The target is a YdhG-like domain-containing protein from Actinomycetes, and the sequence used here may be just one domain of it. The site takes in a helical stretch near the N-terminus, several strands and neighbouring loops, offering a mix of aromatic, aliphatic and charged side chains.

The target sequence: MAATGLRGPRRREAIVSATQFDTVKEYLDSFPDDVAEVLRQVQDRIRAAAPGADEVISYGIPTMRLEGRNLVHFAGWRHHVSIYPVPDDVSSLEPEIDRYLAGRGTLKLPLSEPMPLELIEKVAHLLVAQNTR

The starting binder, a nanobody: QVQLVESGGGLVQAGGSLRLSCAASGAIRSIASMTWFRQAPGKEREFVAAVNFIAETTTYLPSVKGRFTISRDNAKNTVYLQMSSLKPEDTAVYYCGGRRVTGDPDSGEYDYWGQGTQVTVSS

Structure prediction before any mutation:
């Protein structure tokens, strides 16, 4: 058996318990209005950093894909927004970003506070740069 | 680069339990999901269970649901497969696979693979 030729399960089998949405619009519309508005603001800032990217559902959540590569994912939760992944080098965003860093390369952004949209846009710019060089 | 190492396989009597581990090291922040597969001699590889780190969900092959539980220990960068009520038909080599956040899960391809660990369930 060759490890590189080993294929995994089909899309539906891998995410059957989680996915309920085919499009980012459907995903966003499933939230209460106030959360949905915040998520659209996040979407707009990420979109600004990645003009021409496709917006798809990947890994069960909204994802920006450019030239066949997933660049950044974001998700809404009851009390926060998550952004994945954290860029490899966030030194230009310190110390502001430090309070949002969560384990496993996640940014966790509380809904109980103003959403740091400028920081989110900067994060998206870094992710674009690291994936297009 | 990410390295995946499985452990915890072995010989167990039917009805018994085993816990498999898949330890990840290296650039682990780039991993979006980790999946257990199994392959018995002469059979096609089949999906067993997965954890999606981004959506925070788990999925299971129907025939193992209720008997197997996938879990994670983020501090150790390890995903576990707790197998209970084992049956002879669970005998297989078990592999873990990992997908990157930049990968397309719909392609069915995995970026990283372990070498596998043998599970043998005797009657």
């Amino acid at each position: 058996m060759a490890a590189t030729g080993l294929r995994g399960p089909r899309r539906r089998e891998a995410i059957v318990s989680a996915t309920q949405f085919d499009t980012v619009k459907e995903y966003l519309d499933s939230f209460p209005d106030d959360v949905a508005e915040v998520l659209r603001q996040v979407q707009d800032r990420i979109r600004a950093a990645a003009p021409g990217a496709d917006e798809v559902i990947s890994y069960g959540i909204p994802t920006m894909r450019l030239e066949g590569r997933n660049l950044v994912h974001f998700a809404g939760w009851r009390h926060h927004v998550s952004i994945y992944p954290v860029p490899d080098d966030v030194s230009s965003l310190e110390p502001e970003i430090d309070r949002y860093l969560a384990g496993r390369g996640t940014l966790k952004l509380p809904l109980s506070e103003p959403m740091p949209l400028e920081l989110i846009e900067k994060v998206a710019h870094l992710l674009v740069a690291q994936n297009t060089r | 680069q990410v390295q995946l190492v499985e452990s915890g396989g072995g010989l167990v009597q039917a009805g018994g339990s085993l816990r498999l581990s898949c330890a990840a090291s290296g650039a682990i922040r780039s991993i979006a999901s980790m999946t257990w597969f199994r392959q018995a001699p002469g059979k096609e590889r089949e999906f067993v269970a997965a954890v999606n780190f981004i959506a925070e969900t788990t999925t299971y092959l129907p025939s193992v649901k209720g008997r197997f539980t996938i879990s994670r220990d983020n501090a150790k960068n390890t995903v576990y497969l707790q197998m209970s009520s084992l049956k002879p038909e669970d005998t297989a080599v078990y592999y873990c696979g990992g997908r990157r956040v930049t990968g397309d899960p719909d392609s069915g391809e995995y970026d990283y693979w372990g070498q596998g660990t043998q599970v043998t369930v005797s009657s």

Numbering runs sequentially along each chain, without an antibody scheme. Every structure and binding effect here is computed, not measured.

## Arginine at 103

Does G103R give the nanobody better affinity than the starting design has? No, predicted affinity is about equal. In CDR3, G103 hydrogen-bonds through its backbone to the target's N70. R103 keeps that bond and adds another from its backbone to target Y59. As the pose shifts, binder N77 gains a hydrogen bond to target R104, but binder R29 leaves target G105. The trades may cancel, and the starting sequence remains the working design.

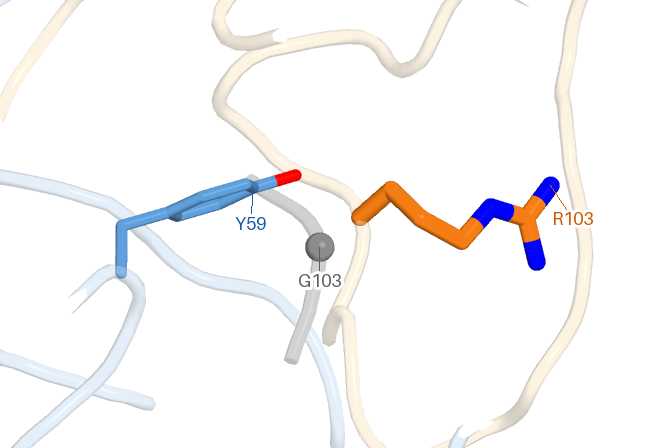
G103R beside target Y59, with the old side chain in gray, the new one in orange and target residues in blue. Here and below, any dashes link polar atoms that lie close in one sampled model; the text goes by what most predictions agree on, which may be fewer bonds.

## Reversing the charge at 106

With D106R, would the binder hold on more firmly? No, less firmly, by prediction. D106 in CDR3 only grazes the target's R11, and the variant has no reliable pose. Putting a positive charge near that arginine may cause repulsion. The change is dropped.

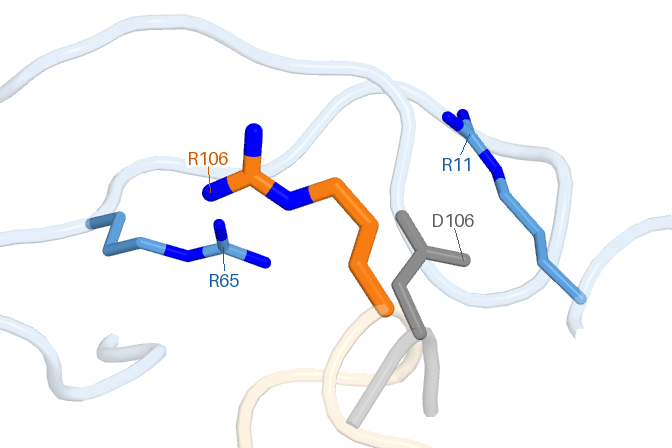
D106R laid onto the earlier pose, with target R11 and R65.

## A change in each loop

Is binding diminished in the I28F/F53Y/G108N variant? Yes, it is predicted to be. Beforehand, I28 in CDR1 has no steady contact, F53 in CDR2 brushes target R104, and G108 in CDR3 shares a backbone hydrogen bond with target G8. The variant finds no convincing pose. Losing a flexible glycine could matter, but the three changes can't be separated, and none is kept.

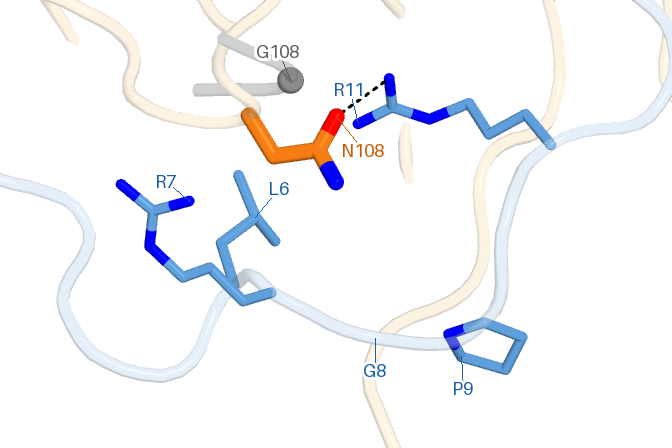
G108N with target residues L6 through P9 and R11.

## Two amides and a leucine

How is binding affected by F53L/E56Q/D104N? Negatively, in the prediction. In the working design, F53 lightly touches target R104, E56 in CDR2 rests against target W77, and D104 in CDR3 forms a salt bridge with target R65. No dependable pose emerges afterwards. Asparagine cannot supply the bridge's charge, a plausible cost, though the other changes may contribute. All three are discarded.

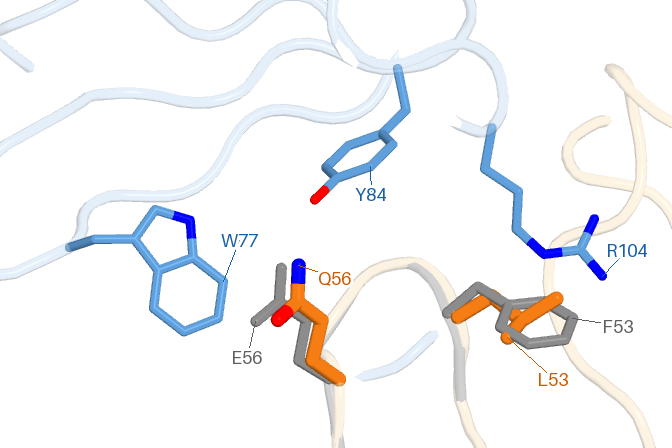
E56Q and F53L laid onto the earlier pose, with target W77, Y84 and R104.

## Aspartate at 103

What is the binding outcome of G103D? Predicted binding is impaired. G103 bonds to target N70 through its backbone, whereas the aspartate variant has no trustworthy pose. Since arginine is tolerated here, size alone seems an unlikely cause. Another acid beside the binder's D104 may unsettle the loop. Glycine stays.

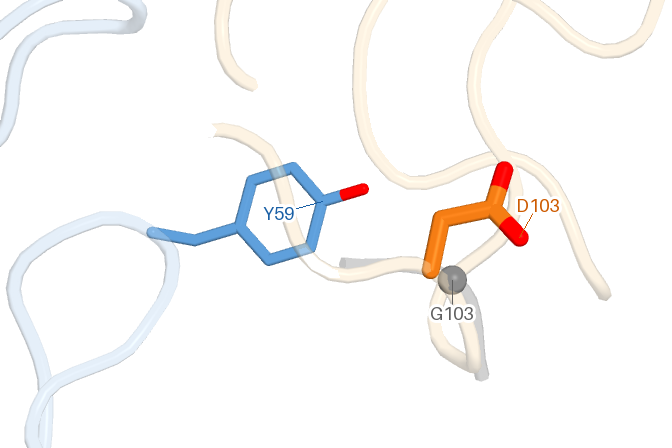
G103D near target Y59.

## Alanine, leucine and arginine

Does S33A/I54L/G103R bind more tightly or more loosely than the working design? Much more tightly, according to the model. In CDR1, S33 barely reaches target Y59, while A33 settles against it in a shifted pose. In CDR2, L54 keeps isoleucine's contacts with target Y59, I61, H73 and Y84, and adds a backbone hydrogen bond to Y84. R103 again bonds to both target Y59 and N70.

G103R alone made little difference, so the gain presumably needs at least one of the other changes, perhaps through a better nonpolar fit around that tyrosine. This variant becomes the working design.

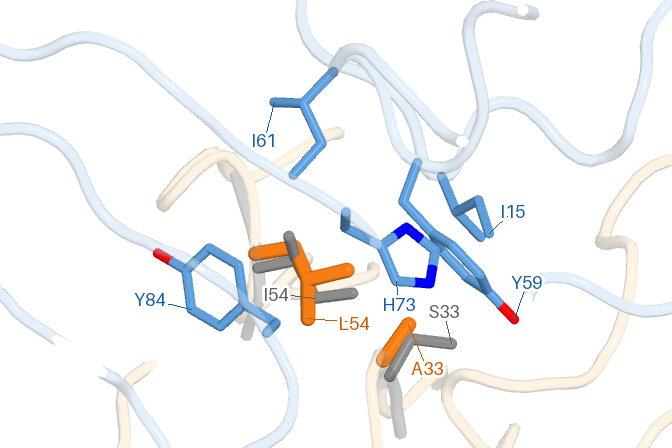
I54L and S33A with target I15, Y59, I61, H73 and Y84.

## Positions 35, 52 and 100

Does T35I/N52G/R100Y improve affinity? No, predicted affinity is far poorer. N52 in CDR2 lies against target Y59 and hydrogen-bonds to its backbone; G52 does neither and only grazes target V16. I35 in CDR1 also just grazes V16, where threonine had no steady contact. Y100 in CDR3 preserves arginine's backbone bond to Y59.

The pose moves, bringing A33 onto V16 but costing F53 its contact with target R104 and L54 its bond to target Y84. Losing the asparagine is a likely contributor, though it isn't isolated here. Nothing carries forward.

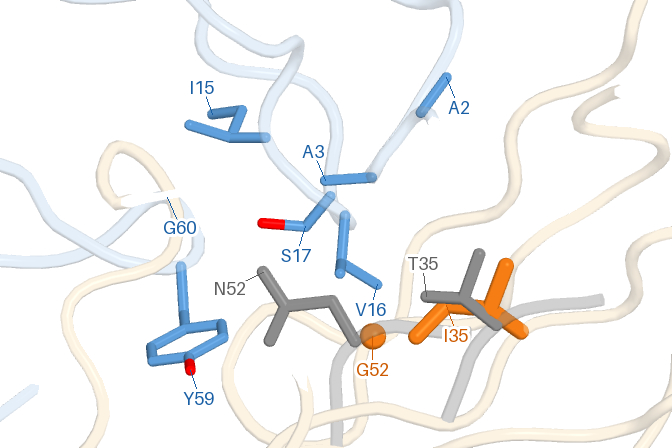
N52G and T35I with target I15, V16, S17, Y59 and G60.

## Alanine at 52

Would N52A alone give a firmer hold? No, the modelled hold is far weaker. Alanine has no amide to bond with the backbone of target Y59, and it scarcely touches that residue. The pose shifts, and the same F53 and L54 interactions disappear. New contacts from binder A55 to target G60 and binder N74 to target R104 evidently don't compensate. N52 appears to hold CDR2 in position, and it stays.

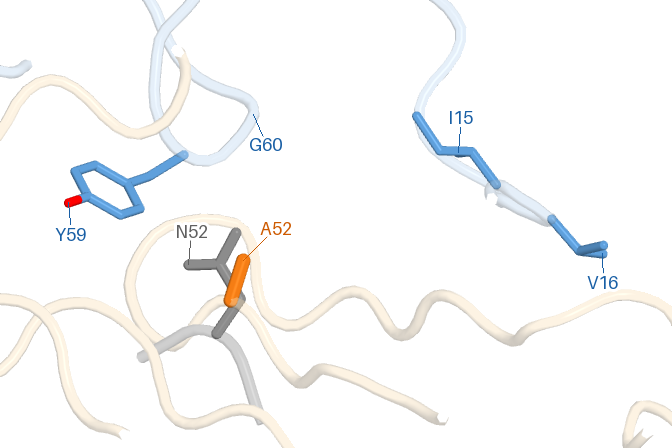
N52A with target I15, V16, Y59 and G60.

## Three neighbours in CDR3

Is binding diminished by T102V/R103K/D104S? Yes, the predicted drop is large. V102 retains the backbone bond to target N70, and K103 retains those to target Y59 and N70. S104, however, offers target R65 only a hydrogen bond where aspartate made a salt bridge and packed against it. Binder V101 also loses its backbone bond to target H73. Either loss could matter, and the working design stands.

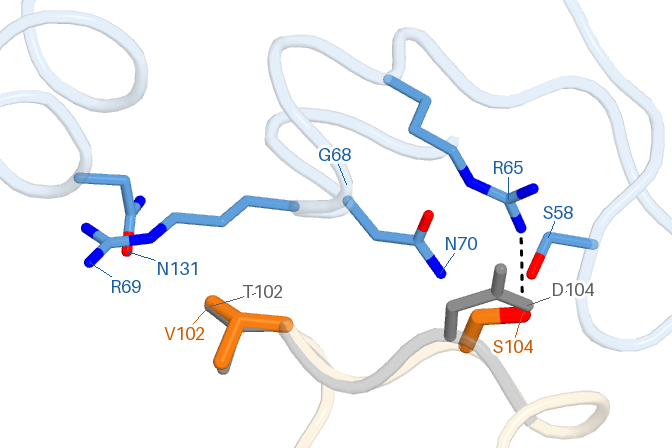
T102V and D104S with target S58, R65, G68, R69, N70 and N131.

## Methionine at 50

How does A50M affect binding? Hardly at all, in the prediction. The pose shifts, but neither alanine nor methionine at this CDR2 position makes steady contact with the target. The extra bulk seems tolerated without being useful, so alanine remains.

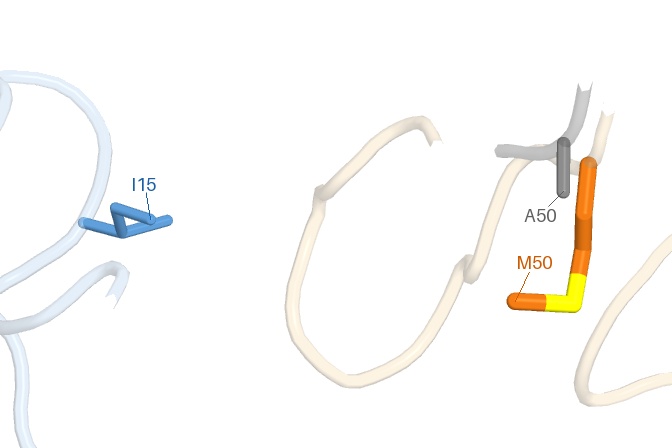
A50M near target I15.

## Leucine at 99

What does R99L do to binding? Predicted binding is greatly improved. At this CDR3 position, both arginine and leucine lie against target Y59. The new contacts appear elsewhere: the binder's framework F47 meets target I15, and binder T59 hydrogen-bonds to the backbone of I15 and touches target A18.

A compact, uncharged side chain may suit the tyrosine while letting the target's N-terminal helix draw closer. R99L joins the working design.

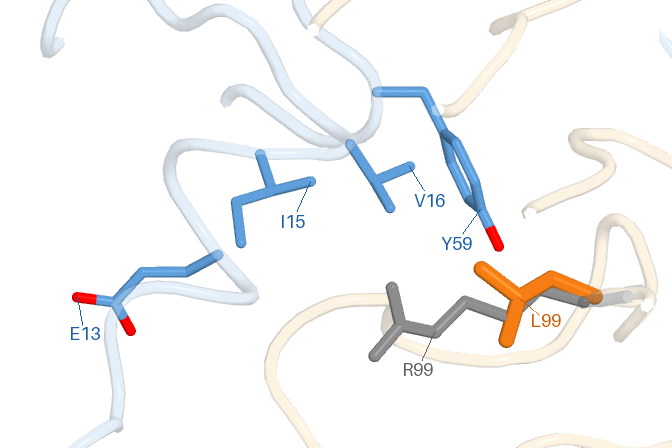
R99L with target E13, I15, V16 and Y59.

## Two acids and a tyrosine

Is L54E/S107D/G108Y a tighter or a looser binder? Far looser, by prediction. L54 sits among target Y59, I61, H73 and Y84, while in CDR3, S107 brushes target R10 and G108 brushes R10 and R12. The variant has no credible pose. Burying a charge in leucine's largely nonpolar pocket is the obvious suspect, although the CDR3 changes can't be cleared. All are set aside.

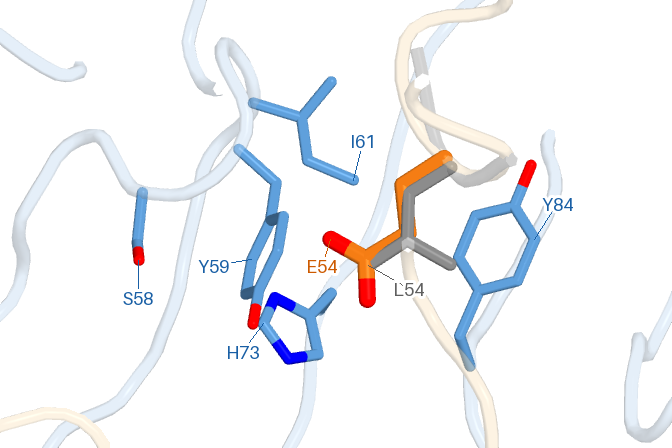
L54E laid onto the earlier pose, with target S58, Y59, I61, H73 and Y84.

## Threonine at 104

Does D104T bring better affinity? No, computed affinity is poorer. Threonine still rests against target R65, but the salt bridge is gone. This single change suggests that the negative charge itself matters, which fits the earlier variants carrying asparagine or serine here. D104 is retained.

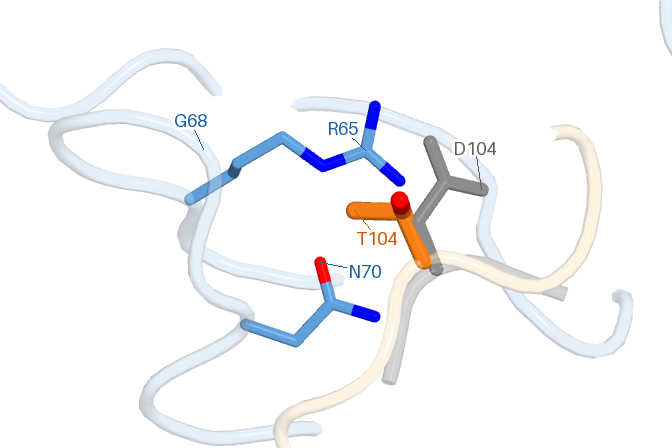
D104T with target R65, G68 and N70.

## Positions 54, 101 and 106

Would L54Y/V101D/D106S hold the target more firmly? No, it is expected to hold far less firmly. In the working design, L54 fills its pocket, V101 touches target P85 and bonds through its backbone to target H73, and D106 lies against the like-charged target E13. The variant yields no reliable pose. Any relief of that repulsion may be outweighed by crowding at 54 or by a charge at 101. None of the changes is kept.

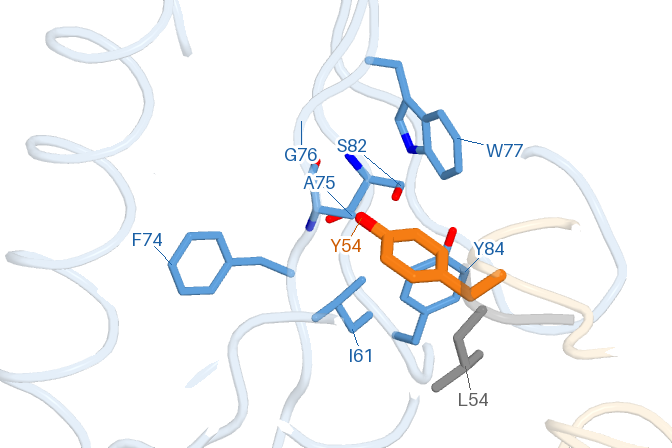
L54Y laid onto the earlier pose, with target I61, W77, S82 and Y84.

## Two tyrosines and an isoleucine

Is binding diminished in N52Y/L54Y/V101I? Yes, the prediction is far worse. Y52 still touches target Y59 but lacks asparagine's hydrogen bonds to the backbones of target V16 and Y59. Y54 contacts only target Y84, giving up the rest of the pocket and the backbone bond. I101 keeps valine's interactions and adds packing with target H73 and Y84.

In the shifted pose, binder T59 no longer packs against target I15, nor D106 against target E13. The tyrosines may be too bulky, though no single change is isolated. The working design is unchanged.

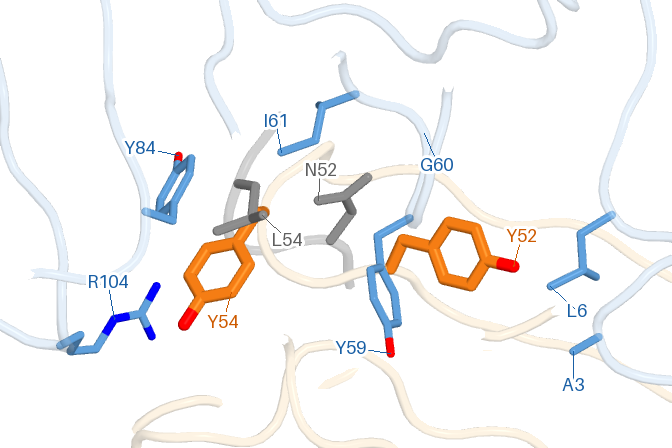
L54Y and N52Y with target Y59, G60, I61, Y84 and R104.

## What the predictions favor

The best design overall carries S33A/I54L/R99L/G103R. It is predicted to bind far better than the start, with a confidently modelled interface.

Its sequence: QVQLVESGGGLVQAGGSLRLSCAASGAIRSIAAMTWFRQAPGKEREFVAAVNFLAETTTYLPSVKGRFTISRDNAKNTVYLQMSSLKPEDTAVYYCGGLRVTRDPDSGEYDYWGQGTQVTVSS

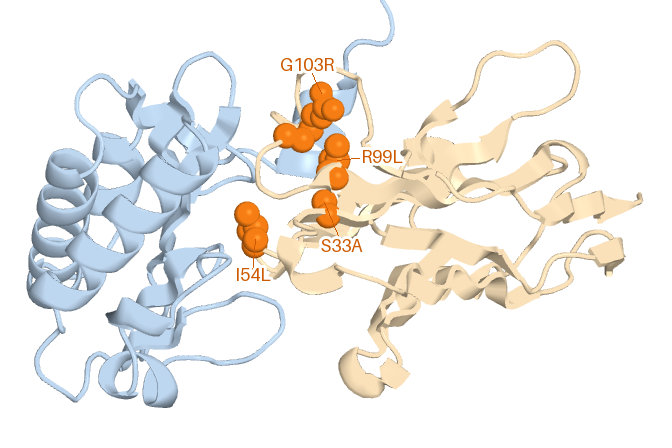
The whole final complex, with the target in pale blue, the binder in pale orange and side chains that differ from the start as orange spheres.

The predictions favor a binder built around the target's Y59, with compact nonpolar side chains against it: alanine at 33 and leucine at 54 and 99. The evidence is cleanest for L99, since A33 and L54 arrived together. Binder position 52 favors asparagine, which bonds to the target's backbone, and 104 favors aspartate, which pairs with target R65. Binder residues 100 to 103 attach mainly through backbone bonds to target Y59, H73 and N70, while F47 and T59 engage target I15.

The changes to avoid are removing the amide at 52 or the charge at 104, and placing aspartate at 103 or arginine at 106. Charged or aromatic residues at 54 also look unfavorable, though they were only tried alongside other changes.